Engineer: A helix-borne tryptophan sits among hydrophobic and charged side chains at this site on our target, a 4'-phosphopantetheinyl transferase domain-containing protein from Debaryomycetaceae.

The target sequence is: MNKYGLVLGIGADILQSTRIARLLTKSPSFVSKFSKRILHPTYEYPKLEKLAQSQQVQYLSGAWCAKEAVFKTLDLPDQKQFEFKSWYRYYDSNGKPYIKNDMYKHSDEEFHLSISHDDSIVMATVLRQKIINV

The starting antibody Fv is: VH: QVQLVQSGAEVKKPGASVKVSCKASGYTRSDQYDHWVRQAPGQGLEWMGRIDYFLDDTKYAPRLQDRVTMTRDTSTSTVYMELSSLRSEDTAVYYCARLRLLNPESNYWGQGTTVTVSS VL: DVVMTQSPLSLPVTLGQPASISCKSSQSLLDSQGYTTLNWFQQRPGQSPRRLIYEASNRDSGVPDRFSGSGSGTDFTLKISRVEAEDVGVYYCMQNLQFPYTFGQGTRLEIK

Analyst: None of these binders has been made or assayed, so structures and outcomes alike are predictions. H: and L: mark the binder's heavy and light chains, target residues have no prefix, and numbering is sequential along each chain.

Engineer: H:Leu102, in CDR-H3, nestles against that tryptophan, Trp64, and against Leu15, Arg19, Ile20 and Leu23. Does H:Leu102 to His retain, exceed or fall short of the predicted binding of the start, our reference?

Analyst: It is predicted to fall far short. No reliable pose emerges, but a polar ring probably suits this greasy patch poorly.

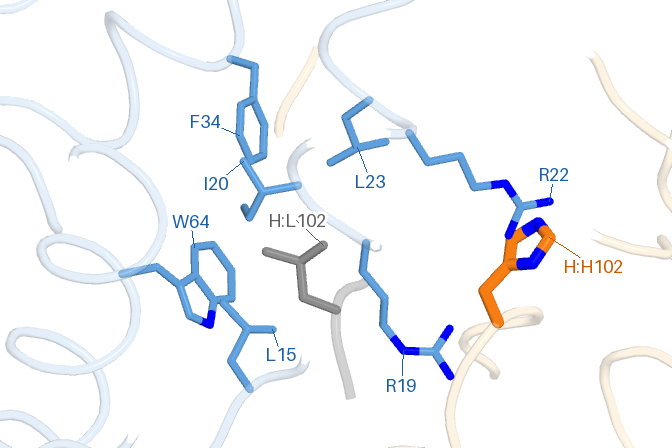
H:Leu102 to His overlaid on the reference pose near Leu15, Ile20, Leu23 and Trp64, with the old side chain gray, the new orange and target residues blue. Throughout, dashed lines are the polar contacts of just the one model drawn; a bond that most other predictions lack is treated as absent in the text.

Engineer: Could H:Leu102 to Asp, in that same patch, give a tighter modelled hold?

Analyst: No, a far looser hold is predicted, again with an uncertain pose. Burying a carboxylate likely costs more than nearby Arg19 could repay.

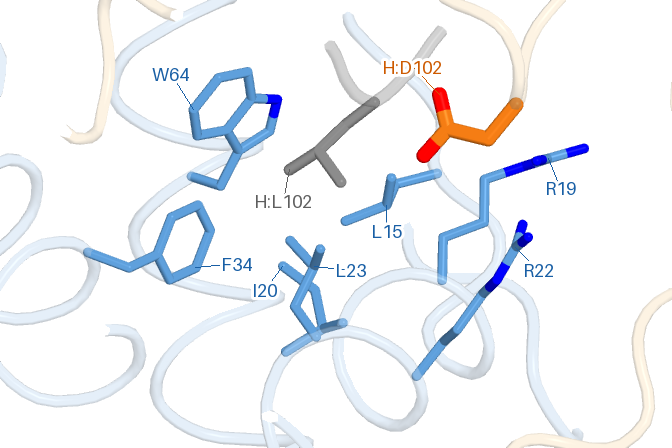
H:Leu102 to Asp overlaid on the reference pose near Arg19, Ile20, Leu23 and Trp64.

Engineer: Framework residue L:Tyr54 only grazes Arg19. Is the L:Tyr54 to Ile variant expected to bind less well than the reference?

Analyst: No, comparable binding is predicted, and the reference stays. Isoleucine makes no lasting contact, suggesting a peripheral position.

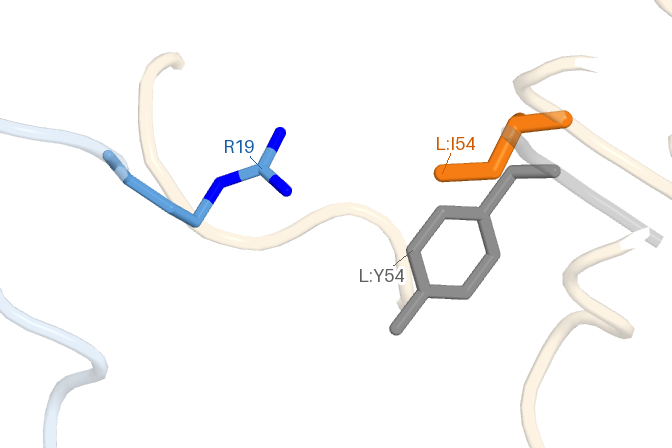
L:Tyr54 to Ile, with Arg19.

Engineer: H:Asn103 in CDR-H3 has no stable partner, while L:Gln33 in CDR-L1 lies against Arg22 and Thr25. Where does H:Asn103 to His with L:Gln33 to Phe land?

Analyst: Far above the reference in the predictions, so both changes carry forward. The histidine hydrogen-bonds to Asp13 and Trp64, and the phenylalanine covers Ala21, Arg22 and Thr25 on a helix. Either could help, and this variant cannot divide the credit.

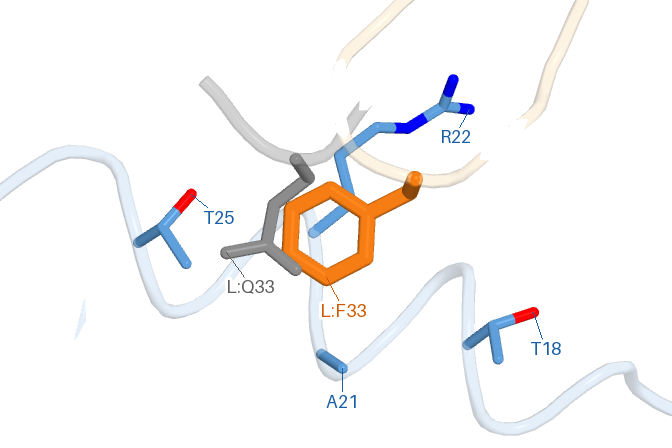
L:Gln33 to Phe, with Ala21, Arg22 and Thr25.

Engineer: H:Leu55 in CDR-H2 touches Phe30 and Lys33. Would you expect H:Leu55 to Phe to help engagement?

Analyst: Yes, it is expected to help, and this becomes the reference. The ring keeps both contacts and adds Phe34 and Arg37, probably because its broader face spans more of the helix.

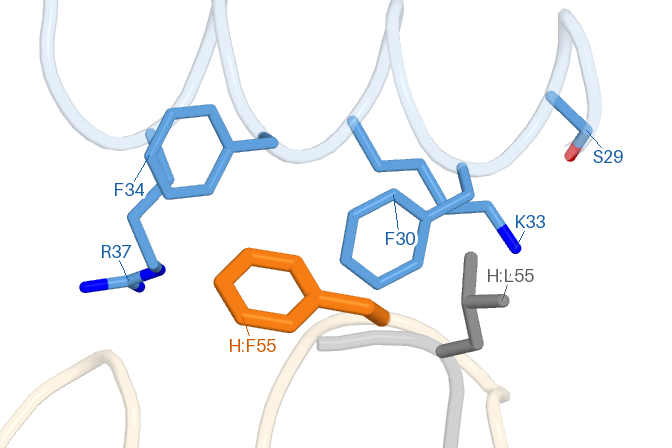
H:Leu55 to Phe, with Phe30, Lys33, Phe34 and Arg37.

Engineer: L:Phe33 rests on Ala21, Arg22 and Thr25. Does reverting L:Phe33 to Gln match, beat or trail the reference?

Analyst: Its computed binding trails far behind. Glutamine hydrogen-bonds to Arg22 but gives up Ala21 and Thr25. This isolates the phenylalanine, whose coverage of the helix seems worth more than that bond.

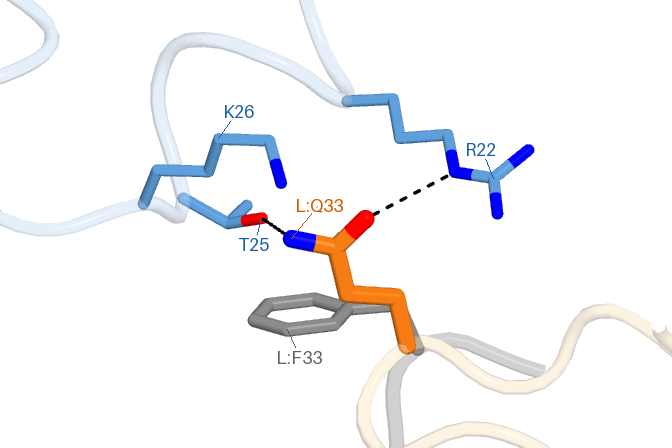
L:Phe33 to Gln near Arg22 and Thr25, with the reference overlaid on the new pose.

Engineer: Could L:Phe33 to Tyr, over those same three residues, tighten the predicted hold?

Analyst: No, the modelled hold on the target is looser. Tyrosine keeps all three and hydrogen-bonds to the Ala21 backbone, so local contacts don't explain it. Losses elsewhere, including the salt bridge from H:Asp57 to Lys26, may contribute.

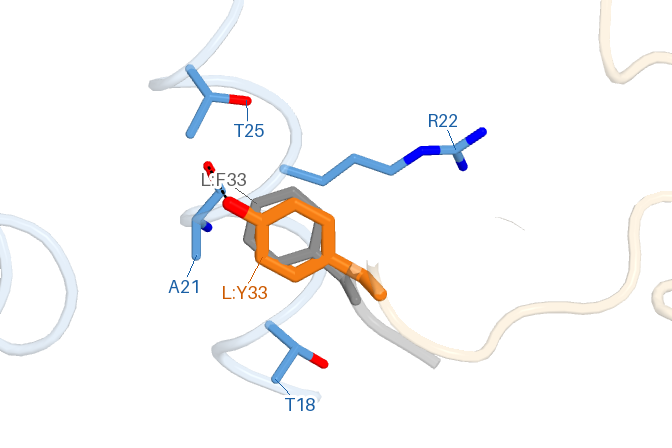
L:Phe33 to Tyr, with Ala21, Arg22 and Thr25.

Engineer: Besides pairing with Lys26, H:Asp57 in CDR-H2 touches Phe30. Is the H:Asp57 to Phe variant expected to bind less well than the reference?

Analyst: Yes, much weaker binding is predicted. The ring still meets Phe30, but the Lys26 bridge disappears, as does one between H:Asp56 and Lys33. Negative charge appears valuable beside these lysines.

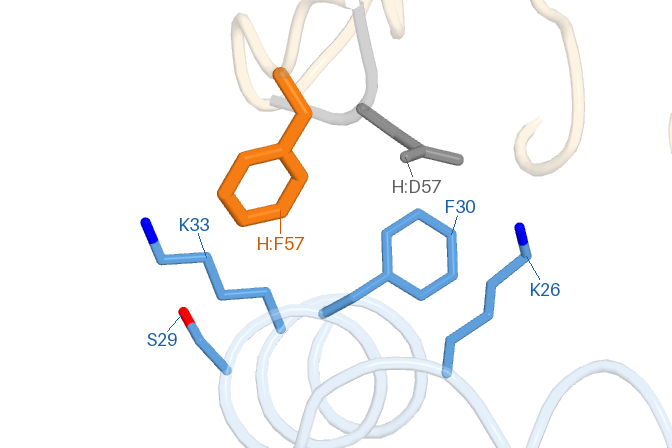
H:Asp57 to Phe, with Lys26, Phe30 and Lys33.

Engineer: In the same loop, H:Phe54 leans on Arg37. Where does H:Phe54 to Met land?

Analyst: Below the reference, by prediction. Methionine adds contact with Phe34 and a backbone hydrogen bond to Arg37, but H:Phe55 loses Arg37 and H:Asp56 loses its Lys33 bridge. The rigid ring may position its neighbours better.

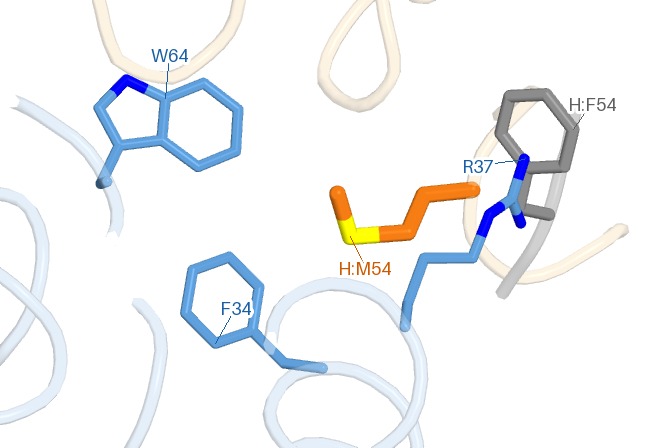
H:Phe54 to Met, with Phe34, Arg37 and Trp64.

Engineer: H:Arg50 in CDR-H2 sits near the like-charged Lys26, and L:Phe33 covers Ala21, Arg22 and Thr25. Would you expect H:Arg50 to Leu with L:Phe33 to Arg to help?

Analyst: No, the pair is expected to hinder engagement greatly. Leucine finds no steady partner, while the new arginine loses Ala21 and Thr25 and approaches Arg22 and Lys26. Lost packing and fresh repulsion plausibly outweigh any relief, though neither change is isolated.

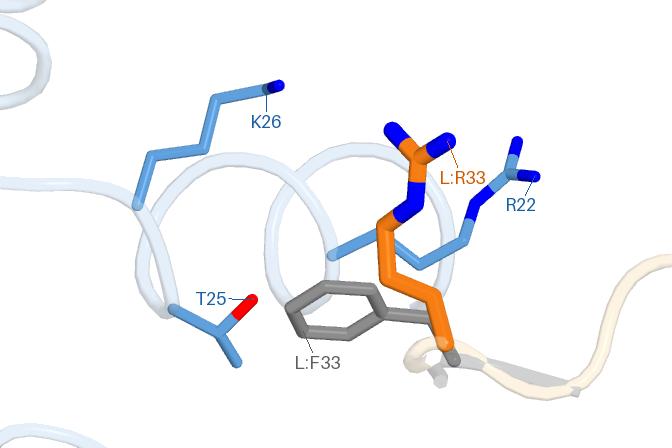
L:Phe33 to Arg near Arg22 and Lys26, with the reference overlaid on the new pose.

Engineer: H:Leu102 now contacts Arg19, Ile20, Leu23, Phe34 and Trp64. In this setting, does H:Leu102 to Asp retain, exceed or fall short of the reference's computed binding?

Analyst: It is predicted to fall far short, with no dependable pose. Gains elsewhere apparently cannot offset a charge in this patch.

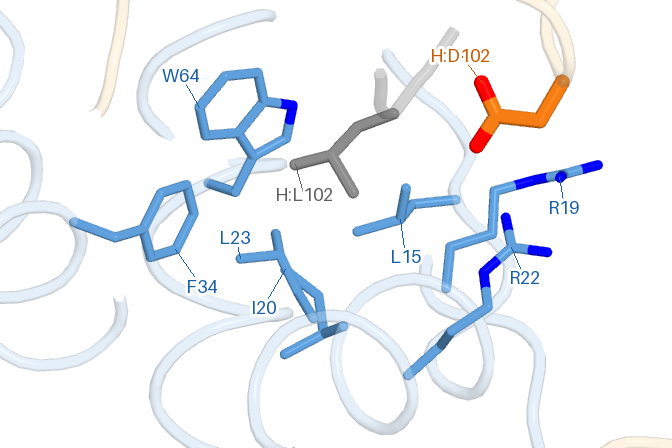
H:Leu102 to Asp overlaid on the reference pose near Ile20, Leu23, Phe34 and Trp64.

Engineer: Close to that leucine, H:Pro104 rests on Arg19. Could H:Leu102 to Phe with H:Pro104 to Glu tighten the predicted hold?

Analyst: No, the computed hold is far looser. Phenylalanine keeps leucine's partners and adds Leu15, while glutamate makes no stable contact. The ring may crowd the patch, or losing proline may slacken the loop.

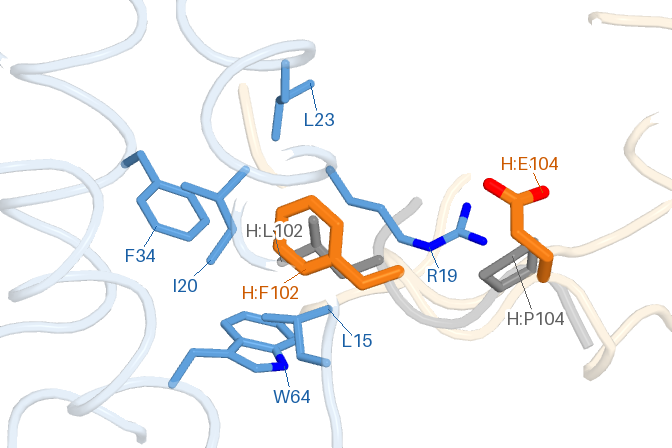
H:Leu102 to Phe and H:Pro104 to Glu, with Leu15, Arg19, Leu23 and Trp64.

Engineer: H:Tyr27 in CDR-H1 touches Phe71 and Leu76, and L:Glu55 in CDR-L2 forms a salt bridge with Arg19. Is the variant combining H:Tyr27 to Met with L:Glu55 to Asp expected to bind less well than the reference?

Analyst: Yes, weaker binding is predicted. Those contacts survive, and methionine also reaches Gln79 and Lys80, so the cause is unclear. It may be indirect, since H:Asp56 loses Lys33 and H:Leu101 loses Leu23.

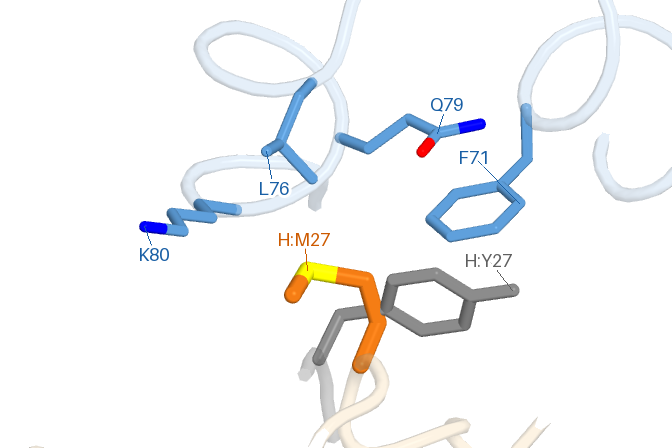
H:Tyr27 to Met, with Phe71, Leu76, Gln79 and Lys80.

Engineer: L:Tyr35 in CDR-L1 hydrogen-bonds to Gln16 and Thr18 and lies against Arg22 and Arg19, which H:Pro104 also touches. Where does H:Pro104 to Trp with L:Tyr35 to Asp land?

Analyst: Far below the reference in predicted binding. Tryptophan meets both arginines and aspartate forms a salt bridge with Arg22, but tyrosine's hydrogen bonds vanish. That loss, the added bulk in CDR-H3, or both could be responsible.

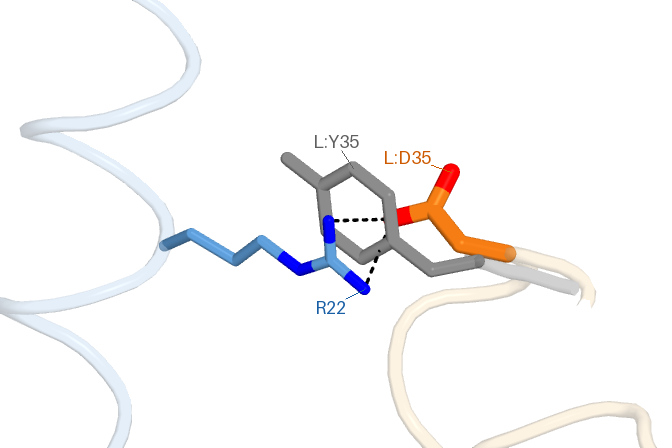
L:Tyr35 to Asp near Arg22, with the reference overlaid on the new pose.

Engineer: H:Arg29 in CDR-H1 makes a salt bridge with Glu68 and touches Phe71. Would you expect H:Arg29 to Phe to help?

Analyst: Yes, it is expected to help, and this becomes the reference. The ring settles against Glu68, Phe71 and Phe84, while H:His103 gains a hydrogen bond to Glu68 and H:Tyr27 one to the Phe82 backbone. This aromatic corner probably favors a nonpolar ring when Glu68 has other partners.

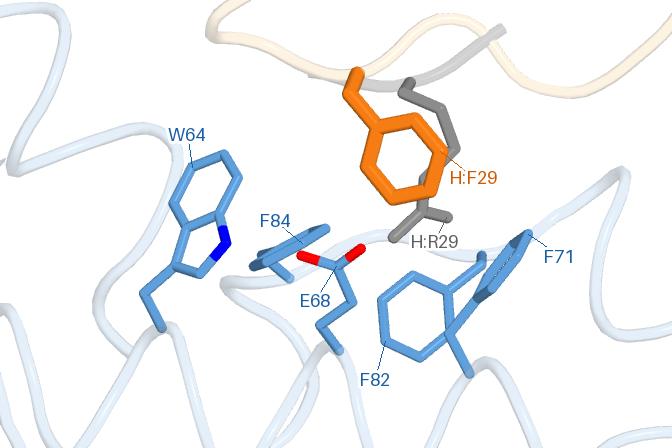
H:Arg29 to Phe, with Glu68, Phe71, Phe82 and Phe84.

Engineer: In that spot among Glu68, Phe71 and Phe84, does H:Phe29 to Tyr match, beat or trail the reference?

Analyst: Its modelled binding trails by a wide margin. Tyrosine merely brushes Phe71, suggesting that its hydroxyl cannot fit where the plain ring sits.

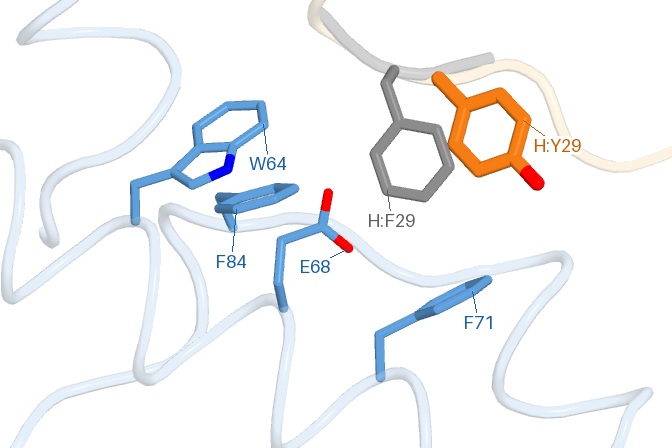
H:Phe29 to Tyr, with Glu68, Phe71 and Phe84.

Engineer: In CDR-H2, H:Asp52 lacks a steady contact, and H:Phe55 spans Phe30, Lys33, Phe34 and Arg37. Could H:Asp52 to Glu with H:Phe55 to Leu tighten the modelled hold?

Analyst: No, a much looser hold is predicted. Glutamate pairs with Lys26 and touches Phe30, but leucine loses Phe34 and Arg37. That fits the earlier preference for phenylalanine, although glutamate may share the blame.

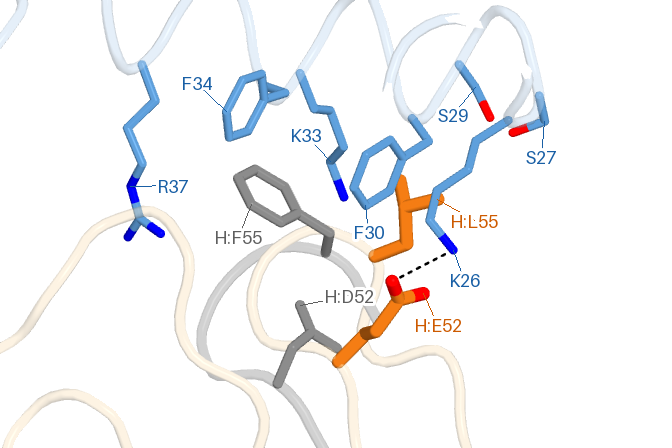
H:Phe55 to Leu and H:Asp52 to Glu, with Lys26, Phe30, Phe34 and Arg37.

Engineer: Which design is best overall?

Analyst: The one combining H:Arg29 to Phe, H:Leu55 to Phe, H:Asn103 to His and L:Gln33 to Phe. It is predicted to bind far better than the start, with a confidently modelled interface.

Its sequence is: VH: QVQLVQSGAEVKKPGASVKVSCKASGYTFSDQYDHWVRQAPGQGLEWMGRIDYFFDDTKYAPRLQDRVTMTRDTSTSTVYMELSSLRSEDTAVYYCARLRLLHPESNYWGQGTTVTVSS VL: DVVMTQSPLSLPVTLGQPASISCKSSQSLLDSFGYTTLNWFQQRPGQSPRRLIYEASNRDSGVPDRFSGSGSGTDFTLKISRVEAEDVGVYYCMQNLQFPYTFGQGTRLEIK

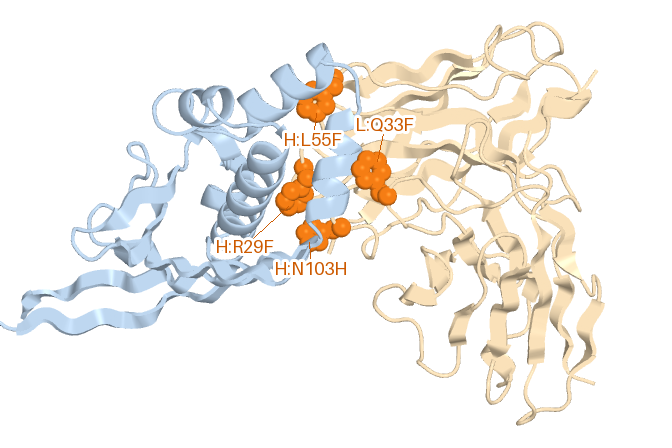
The final complex, with the target pale blue, the binder pale orange and side chains that differ from the start as orange spheres.

Engineer: What does this target want from a binder?

Analyst: The predictions favor H:Leu102 in the hydrophobic patch beside Trp64, with plain aromatic rings elsewhere: H:Phe29 against Phe71 and Phe84, H:Phe54 and H:Phe55 along the stretch from Phe30 to Arg37, and L:Phe33 over Ala21, Arg22 and Thr25. They also favor an acid, H:Asp57, beside Lys26.

H:Tyr27, H:His103 and L:Tyr35 supply hydrogen bonds, H:Arg100 and L:Glu55 pair with Glu68 and Arg19 respectively, and H:Pro104 rests on Arg19, though no variant isolates their worth.

The predictions disfavor histidine or aspartate in place of H:Leu102, a hydroxyl on H:Phe29 or L:Phe33, and a ring replacing H:Asp57. Avoid assuming that a new hydrogen bond or salt bridge will repay the loss of a well-fitted ring.